The target is an HTH crp-type domain-containing protein from Listeria booriae, represented here by the sequence: MYAELEQLYNMSTIRNNFNQERLFDELLTVSKQEPISVTIKKDTLFSKKLDLNEQICFLVEGITCSYFCNIPTKITSHSQFLNLELVLGTESMDIEAFTDCKLLIFNRLDIMEYLFSTQEGILFLFQYEKEKKNFLFDRVNMLHQKGYPRLLKIMEELAEECGVPVGNESVLPKSFTIKRLASLSSLSTHTVSLFHEKMIQEKVIKKIGGQIILLH

The starting design is a minibinder of 93 residues: MLDLLLRPPEKEDYPMIFRILKAMFDIYGVYKARKMKGEDITEDQVVDIVRKKLKIDKSEEELREIARTVIRAFEKHGGDLTLPVLYEFVASL

Co-folded model of the target and the binder:
């Protein structure tokens, strides 16, 4: 019994049959209400404009930072659901707009009703929640790295997610201030500034007009 | 209880499904946190989570059997929360 179920419901099969893109498309098709389009101004916490206990956000455009217990966790700059785990219950979570953000807002109960109308929907939520928890565990492990390589790795990951390529270089958006980099790396702003000076001397980065450019 | 995962649920099943999933993720969270410190989750920790989250009518010995099943399932599957681990947990209830 379990071996047959394993083959039927492995992660690869689940992702092929049910994923965020399919969920988004189906919600647009089966929803009795059109999703609400909302713009959140930069530097605004989503909790100031939305009820994050009942509303699930799909990011259309912008850069966001997710917070778990007031600790910054994930930067997102591409289209996806931001707080889909809300279907399983309330977590202490907020989201900050690092740029102006365009969102589509879905009602939690509409998503829950659709997901639970299918067998794959429950298994999809299980995998989504597992991936979220594993991301947090990976972030905790990252905090054991030394400060300089930790900051560099975070900046490289930000460049990959949000960077603007110019030749072999990558320009970090202005949104990533010293304060935000310090928060994301669990370093003081003073330490981030010192490491940036060292990175400039070593030609790892340069700064033009206050924007950080990763050199490679 | 496993049949709750093998068919689309009815609305009266939702509270139990939520409790099962939340309990499983709480157990996984404690399991991983302990493993990161080089320690193992204990039967007492699993029993406490199951008792508080599922509110099921089981004896202490039945709860300990559930705990041993879950711990063994994690060990069998590399310490990862896979679907087989979830199925073994639900089947033990």
């Amino acid at each position: 019994m379990y071996a047959e179920l394993e083959q039927l419901y492995n992660m690869s099969t689940i992702r092929n049959n049910f994923n965020q893109e399919r969920l988004f498309d189906e919600l647009l098709t089966v929803s009795k209400q059109e999703p609400i389009s909302v713009t959140i101004k930069k530097d605004t916490l989503f909790s100031k404009k939305l009820d994050l206990n009942e509303q699930i956000c799909f990011l259309v455009e912008g850069i966001t930072c997710s917070y778990f217990c007031n600790i910054p966790t994930k930067i997102t700059s591409h289209s996806q659901f931001l707080n889909l785990e809300l279907v399983l219950g309330t977590e202490s979570m907020d989201i900050e707009a690092f740029t102006d953000c365009k969102l589509l807002i879905f009602n939690r109960l509409d998503i829950m009703e659709y997901l639970f109308s299918t067998q794959e929907g429950i298994l999809f939520l299980f995998q989504y929640e597992k991936e979220k928890k594993n991301f947090l565990f990976d972030r905790v492990n990252m905090l054991h790295q030394k400060g300089y390589p930790r900051l560099l790795k975070i900046m490289e990951e930000l460049a990959e997610e949000c960077g603007v390529p110019v030749g072999n270089e990558s320009v970090l958006p202005k949104s990533f201030t010293i304060k935000r980099l310090a928060s994301l790396s669990s370093l003081s702003t003073h330490t981030v500034s010192l490491f940036h000076e060292k990175m400039i001397q070593e030609k790892v980065i340069k700064k033009i007009g206050g924007q950080i450019i990763l050199l490679h | 209880m496993l049949d709750l995962l093998l068919r689309p649920p009815e609305k009266e099943d939702y509270p139990m499904i939520f409790r099962i999933l939340k309990a499983m993720f709480d157990i996984y969270g404690v399991y991983k946190a302990r493993k990161m410190k080089g320690e193992d989750i204990t039967e007492d920790q699993v029993v406490d989570i199951v008792r508080k989250k599922l509110k099921i009518d089981k004896s202490e010995e039945e709860l300990r059997e559930i705990a041993r099943t879950v711990i063994r399932a994690f060990e069998k599957h590399g310490g990862d929360l896979t679907l087989p681990v979830l199925y073994e947990f639900v089947a033990s209830l």

The site is largely helical. In the starting complex, the binder's second helix lies along a hydrophobic surface formed by target Leu88, Met112, Phe116, Ile122 and Phe126, and continues towards Phe137 and Val140. The binder's first and fifth helices meet the target's N-terminal region, while binder loop residues Asp80 and Leu81 engage target Lys130. All structures and effects on binding described here are computed, and none has been measured. Each trial makes one substitution in the template, meaning the best design so far.

## Trial 1: L21V

The binder is changed by L21V, and a large impairment of binding is predicted. Leu21, in the second helix, only grazes target Leu88, Ile122 and Phe126, yet with valine the complex cannot be modelled reliably. A shorter, β-branched side chain may support the helix or its packing less well.

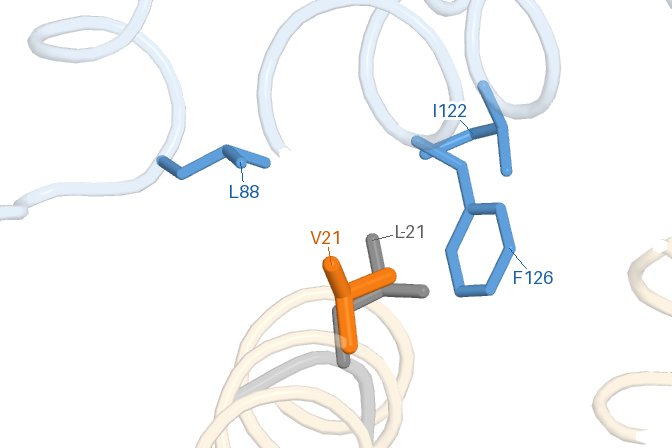
L21V, with the old side chain in gray, the new one in orange, and target Leu88, Ile122 and Phe126 in blue. Each close-up shows one of several predicted models, with close polar atoms joined by dashes; the text counts only contacts that most of the models share.

## Trial 2: L83D

Against the template, L83D likely ties on predicted binding and is not kept. In the fifth helix, Leu83 rests against target Tyr9 and Phe126, whereas aspartate forms a salt bridge with target Arg15. Among other shifts, the bridge from binder Asp80 to target Lys130 disappears, so gains and losses may cancel.

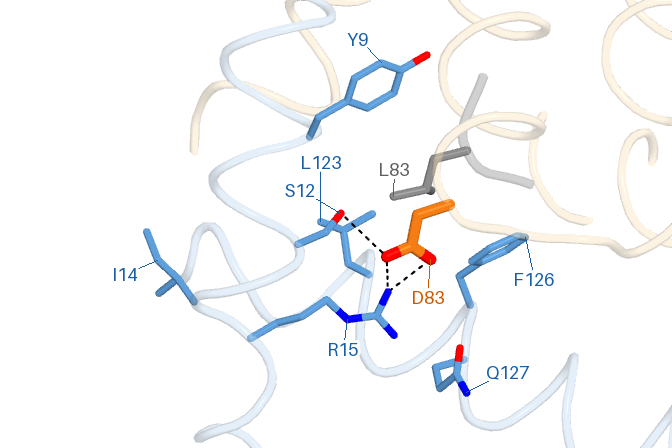
L83D among target residues including Tyr9, Arg15 and Phe126.

## Trial 3: I17Y

I17Y can be regarded as a downgrade to predicted binding. Ile17, in the second helix, contacts target Ile122, while the tyrosine variant has no dependable placement. A bulky ring with a polar tip may fit poorly against this aliphatic partner.

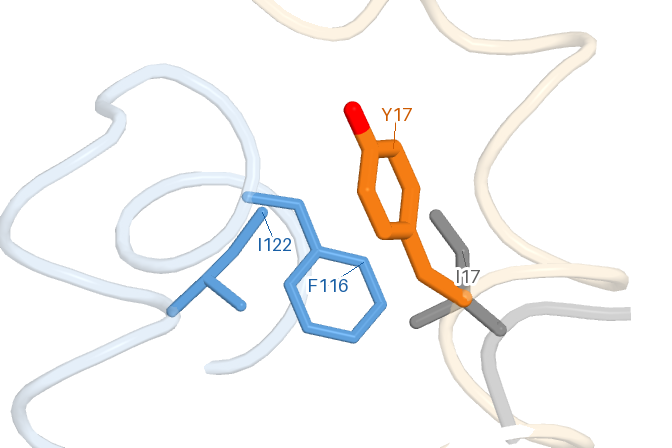
I17Y beside target Phe116 and Ile122.

## Trial 4: L81F

Were the binder to take on L81F, the expected result would be a large loss of binding. Leu81 lies against target Phe126 and makes a backbone hydrogen bond to target Lys130. With phenylalanine the binding mode becomes uncertain, suggesting that hydrophobicity alone is insufficient in this loop.

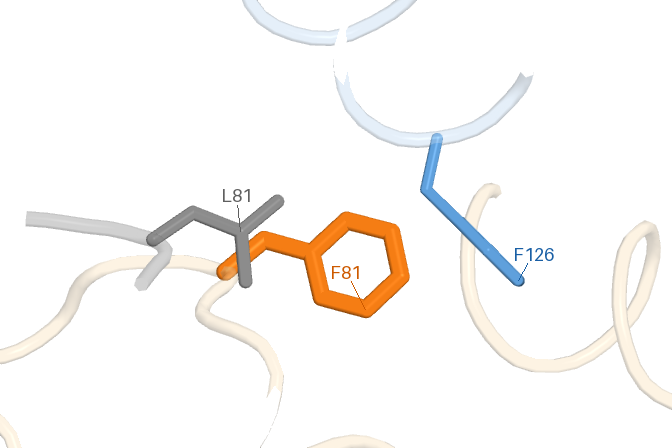
L81F next to target Phe126.

## Trial 5: L81H

The same position is changed by L81H, and severe impairment follows in the prediction. Leucine's contacts with target Phe126 and Lys130 give way to an unresolved arrangement. Histidine is more polar than phenylalanine but also planar, so both may lack the shape this contact needs.

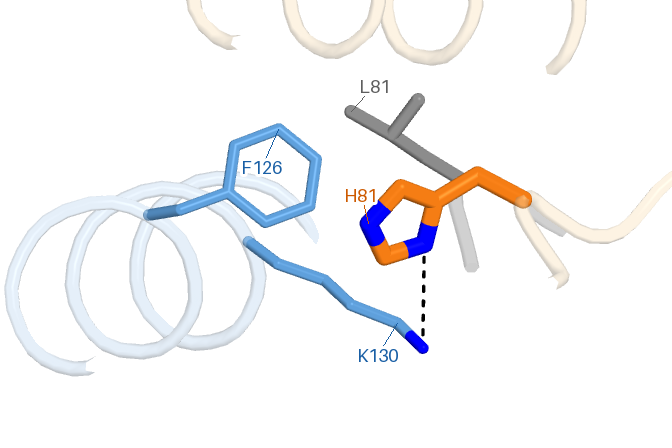
L81H with target Phe126 and Lys130.

## Trial 6: L6D

Against the template, L6D is predicted to lose heavily on binding. Leu6, in the first helix, touches target Leu5 and forms a backbone hydrogen bond to target Gln119. The variant cannot be placed with confidence, plausibly because burying a carboxylate against leucine is costly.

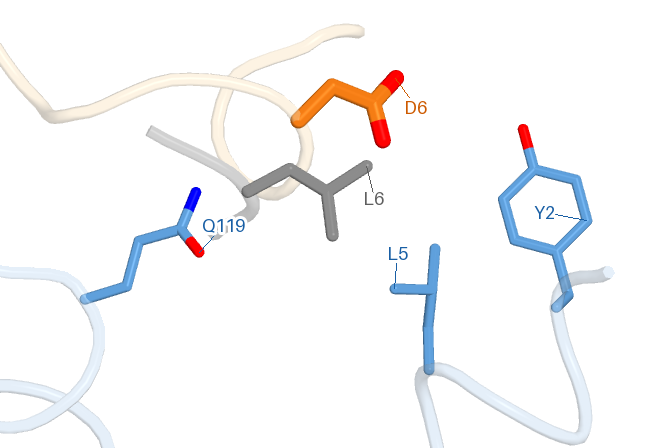
L6D near target Tyr2, Leu5 and Gln119.

## Trial 7: P9L

P9L amounts to a large upgrade to predicted binding and enters the template. Pro9, in the loop before the second helix, contacts target Phe116 and Ile122. Leucine keeps both partners and adds a hydrogen bond between its backbone and that of Phe116. Binder Ile17 also gains contact with target Phe116, and binder Leu83 with target Asn10. Replacing proline frees an amide and relaxes the backbone, which may let the loop settle more closely.

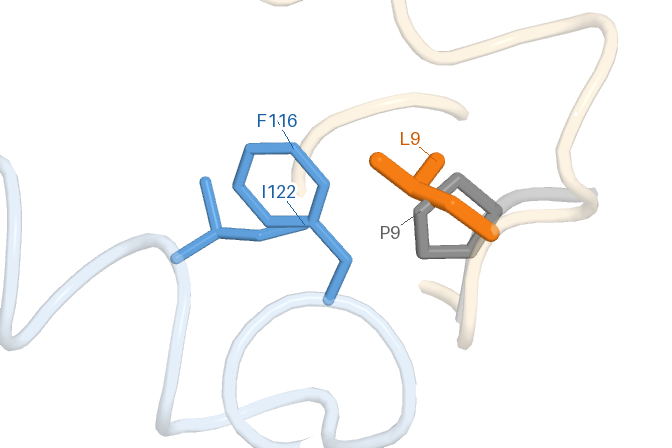
P9L beside target Phe116 and Ile122.

## Trial 8: L83Y

Adopting L83Y would bring a large loss of predicted binding. Binder Leu83 now sits against target Asn10, Met11 and Phe126, and tyrosine leaves the complex poorly defined. Since the smaller aspartate is tolerated in the earlier template, excess bulk is a likelier cause than polarity.

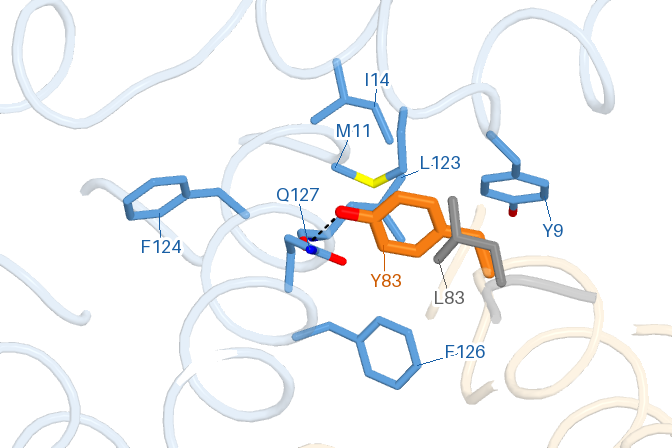
L83Y among target residues including Tyr9, Met11 and Phe126.

## Trial 9: K22L

The second helix is changed by K22L, and computed binding is greatly impaired. Lys22 makes only glancing contact with target Leu88 and Gly89, and the leucine variant yields no trustworthy pose. Such marginal contacts do not explain so large an effect.

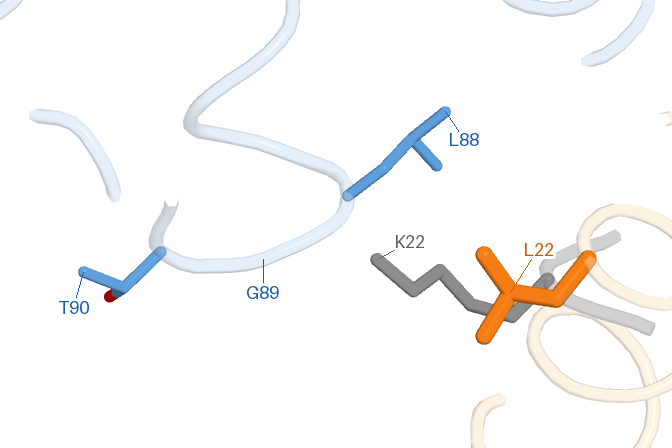
K22L near target Leu88, Gly89 and Thr90.

## Trial 10: F18W

Compared with the template, F18W likely loses by a wide margin on modelled binding. Phe18, in the second helix, contacts target Leu88. Tryptophan retains this contact, hydrogen bonds to the Leu88 backbone and reaches target Phe116. However, binder Leu9 loses its packing and hydrogen bond with Phe116, and binder Leu6 parts from target Tyr9. The larger ring may unsettle its neighbours enough to outweigh the new contacts here and elsewhere.

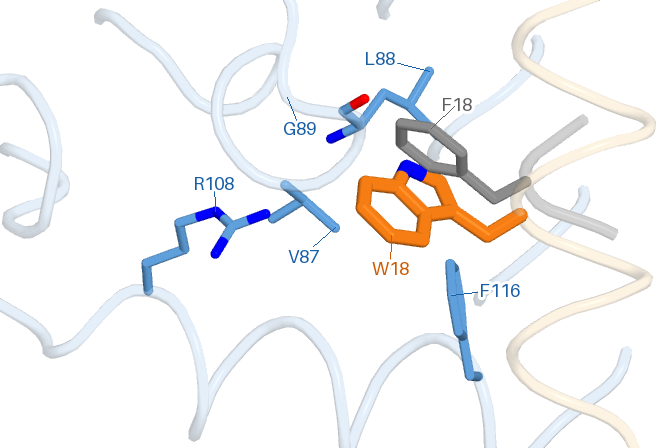
F18W with target residues including Leu88, Arg108 and Phe116.

## Trial 11: P84F

P84F is best read as neutral for predicted binding, and the template keeps proline. Pro84, in the fifth helix, touches target Glu6, and phenylalanine adds target Tyr2. Binder Glu88 meanwhile loses its own contact with Tyr2, among other losses, so the ring may simply redistribute the packing.

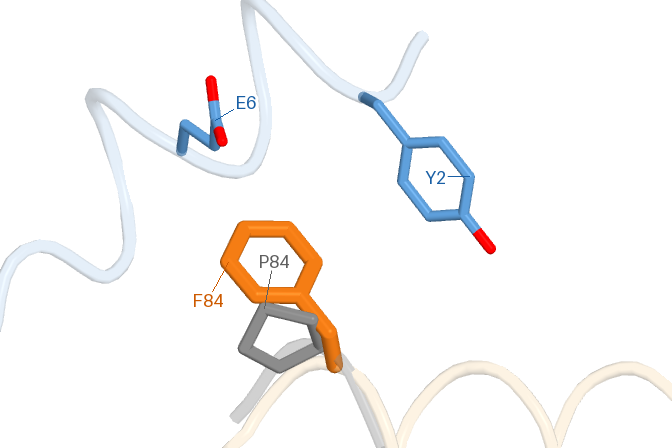
P84F beside target Tyr2 and Glu6.

## Trial 12: F25V

Were the template to acquire F25V, binding would be expected to fall sharply. From the second helix, Phe25 spans target Phe126, Glu129, Lys130 and Lys133. Valine gives no reliable complex, probably because it cannot cover both the aromatic ring and the aliphatic stems of the charged residues.

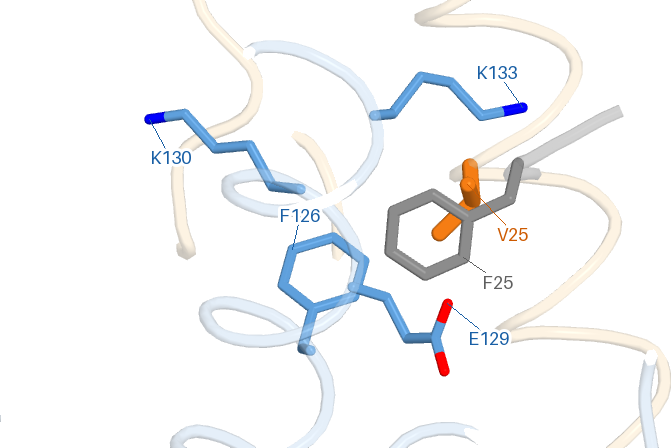
F25V facing target Phe126, Glu129, Lys130 and Lys133.

## Trial 13: Y14D

The binder is changed by Y14D, and the predicted consequence is a major impairment of binding. Tyr14, early in the second helix, leans on target Met112 and Phe116. With aspartate the binder's position is uncertain, as might follow from setting a short, charged group against nonpolar partners and near target Glu113.

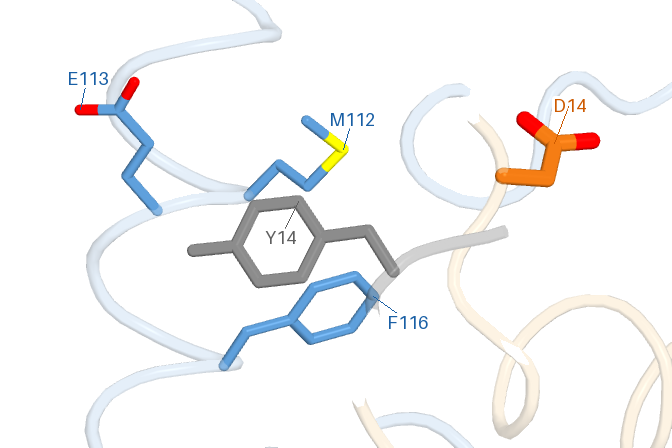
Y14D, laid onto the earlier design's pose, with target Met112, Glu113 and Phe116.

## Trial 14: M36S

Against the template, M36S falls far behind on computed binding. Met36, at the far end of the second helix, meets target Phe137 and Val140. The serine variant finds no convincing pose, presumably because its small polar side chain leaves this hydrophobic patch uncovered.

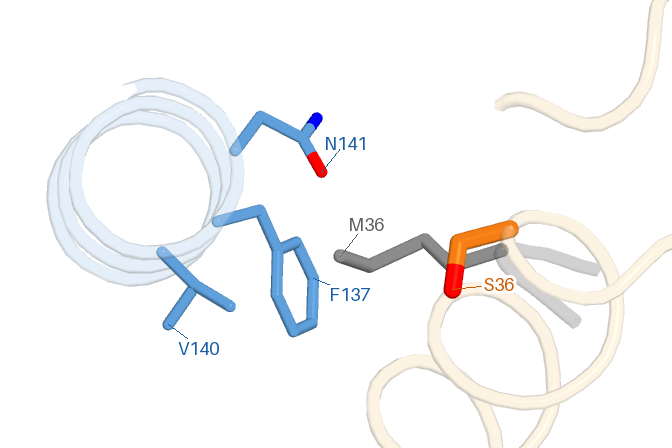
M36S near target Phe137, Val140 and Asn141.

## Trial 15: K22Y

K22Y represents a steep downgrade to predicted binding. Where lysine merely brushes target Leu88 and Gly89, tyrosine presses against Leu88 and hydrogen bonds to its backbone. Elsewhere, binder Leu6, Leu21 and Pro84 lose contact with target Tyr9, Leu88 and Glu6, respectively. These losses may contribute, although the similar outcome with leucine suggests that removing lysine is itself costly.

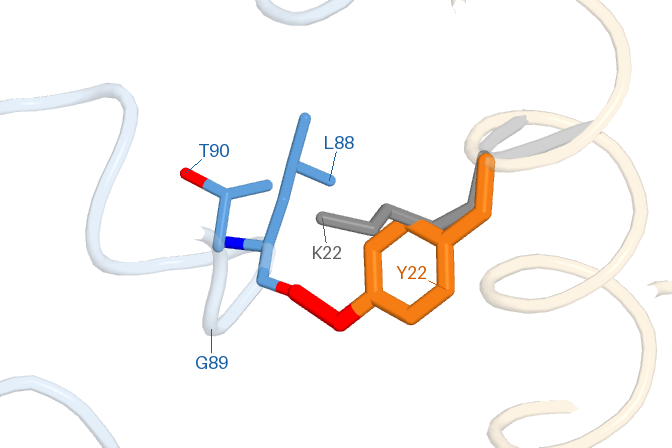
K22Y beside target Leu88, Gly89 and Thr90.

## Trial 16: Y14H

When the binder takes on Y14H, the result is a large predicted improvement in binding, and the substitution joins P9L in the template. Tyrosine contacts target Met112 and Phe116, whereas histidine contacts target Glu113 and Phe116 and hydrogen bonds to the latter's backbone. A compact ring may preserve packing that aspartate cannot, while positioning a polar atom better than tyrosine does.

The neighbouring segment also adjusts. Backbone hydrogen bonding to target Gln119 passes from binder Leu6 to Leu4 and Arg7, and binder Leu9 gains contact with target Thr118 while giving up its backbone bond to Phe116. That bond therefore appears dispensable in this setting.

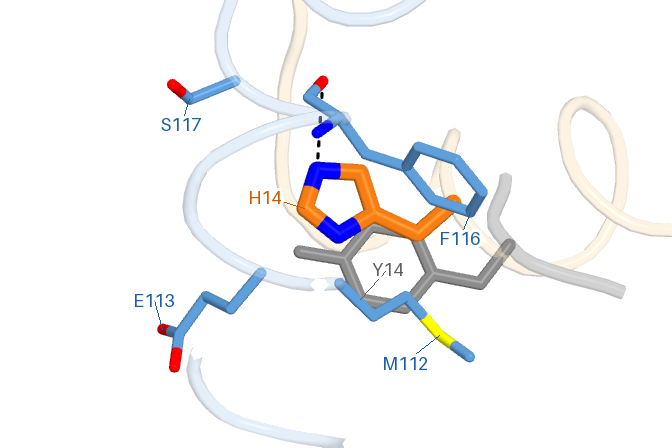
Y14H with target Met112, Glu113, Phe116 and Ser117.

## Trial 17: K22E

The template is changed by K22E, and modelled binding is strongly impaired. Lys22 now rests on target Leu88, but glutamate leaves no well-defined complex. Aliphatic, aromatic and acidic replacements all fare badly, which points to a role for the positive charge or flexible chain, although the contacts reveal no acidic partner on the target.

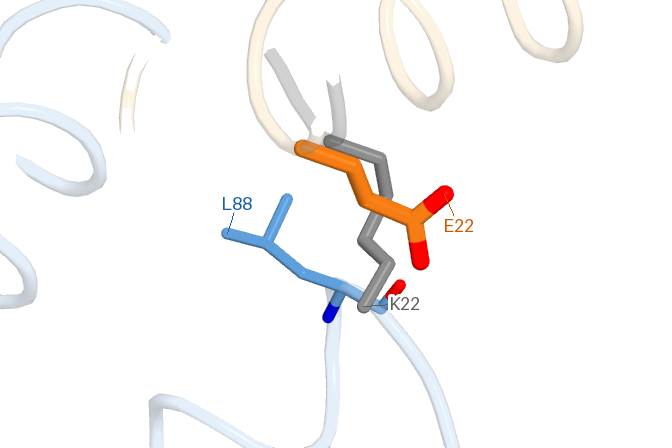
K22E next to target Leu88.

## Trial 18: L81A

Set against the template, L81A likely loses substantially on predicted binding. Leucine's contacts with target Phe126 and Lys130 are again replaced by an uncertain pose. Alanine is probably too short to fill the space, and together with the two ring substitutions this implies a need for leucine's particular size and shape.

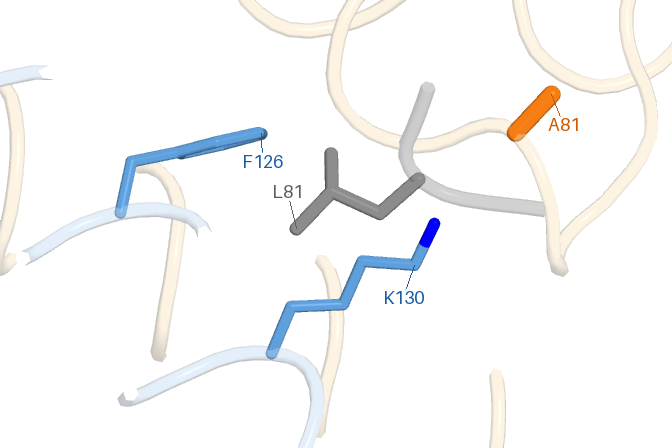
L81A, laid onto the earlier design's pose, with target Phe126 and Lys130.

## The resulting design and the preferences of the site

The best design overall carries P9L and Y14H. Its interface is modelled with confidence, and it is predicted to bind far better than the starting design.

Its sequence is: MLDLLLRPLEKEDHPMIFRILKAMFDIYGVYKARKMKGEDITEDQVVDIVRKKLKIDKSEEELREIARTVIRAFEKHGGDLTLPVLYEFVASL

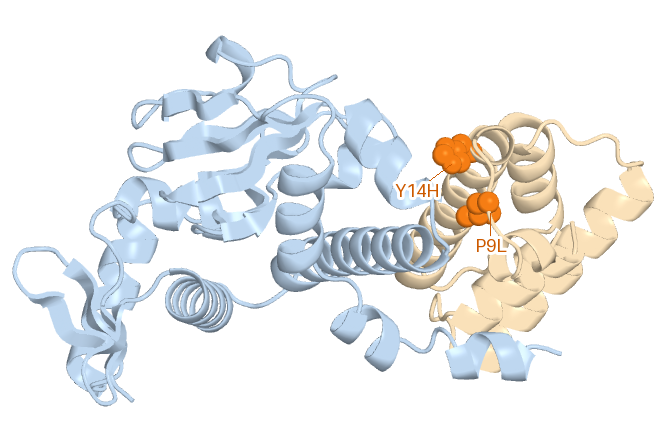
The whole final complex, with the target in pale blue, the binder in pale orange, and the side chains introduced by P9L and Y14H as orange spheres.

The predictions favor a binder whose second helix presents a closely fitted hydrophobic face. Binder Ile17, Phe18 and Leu21 cover the target surface around Leu88, Phe116 and Ile122. Further along, an aromatic ring at binder position 25 spans target Phe126 and its charged neighbours, and a long nonpolar side chain at position 36 reaches target Phe137 and Val140. Beyond this helix, leucine is preferred at binder position 6, against target Leu5, and at position 81, against target Phe126.

Both predicted gains arise beside target residues Glu113 to Gln119, where the binder does better with leucine in place of proline at position 9 and a compact, hydrogen-bonding ring at position 14. Lysine is favored at binder position 22, though the reason is unclear, while aspartate at 83 and phenylalanine at 84 are tolerated without benefit.

Within the binder, the predictions argue against shortening the side chains at 21, 25, 36 or 81, placing acids at 6, 14 or 22, and introducing new or larger rings at 17, 18, 22, 81 or 83. An added hydrogen bond or packing contact is favored only when the interface as a whole accommodates it.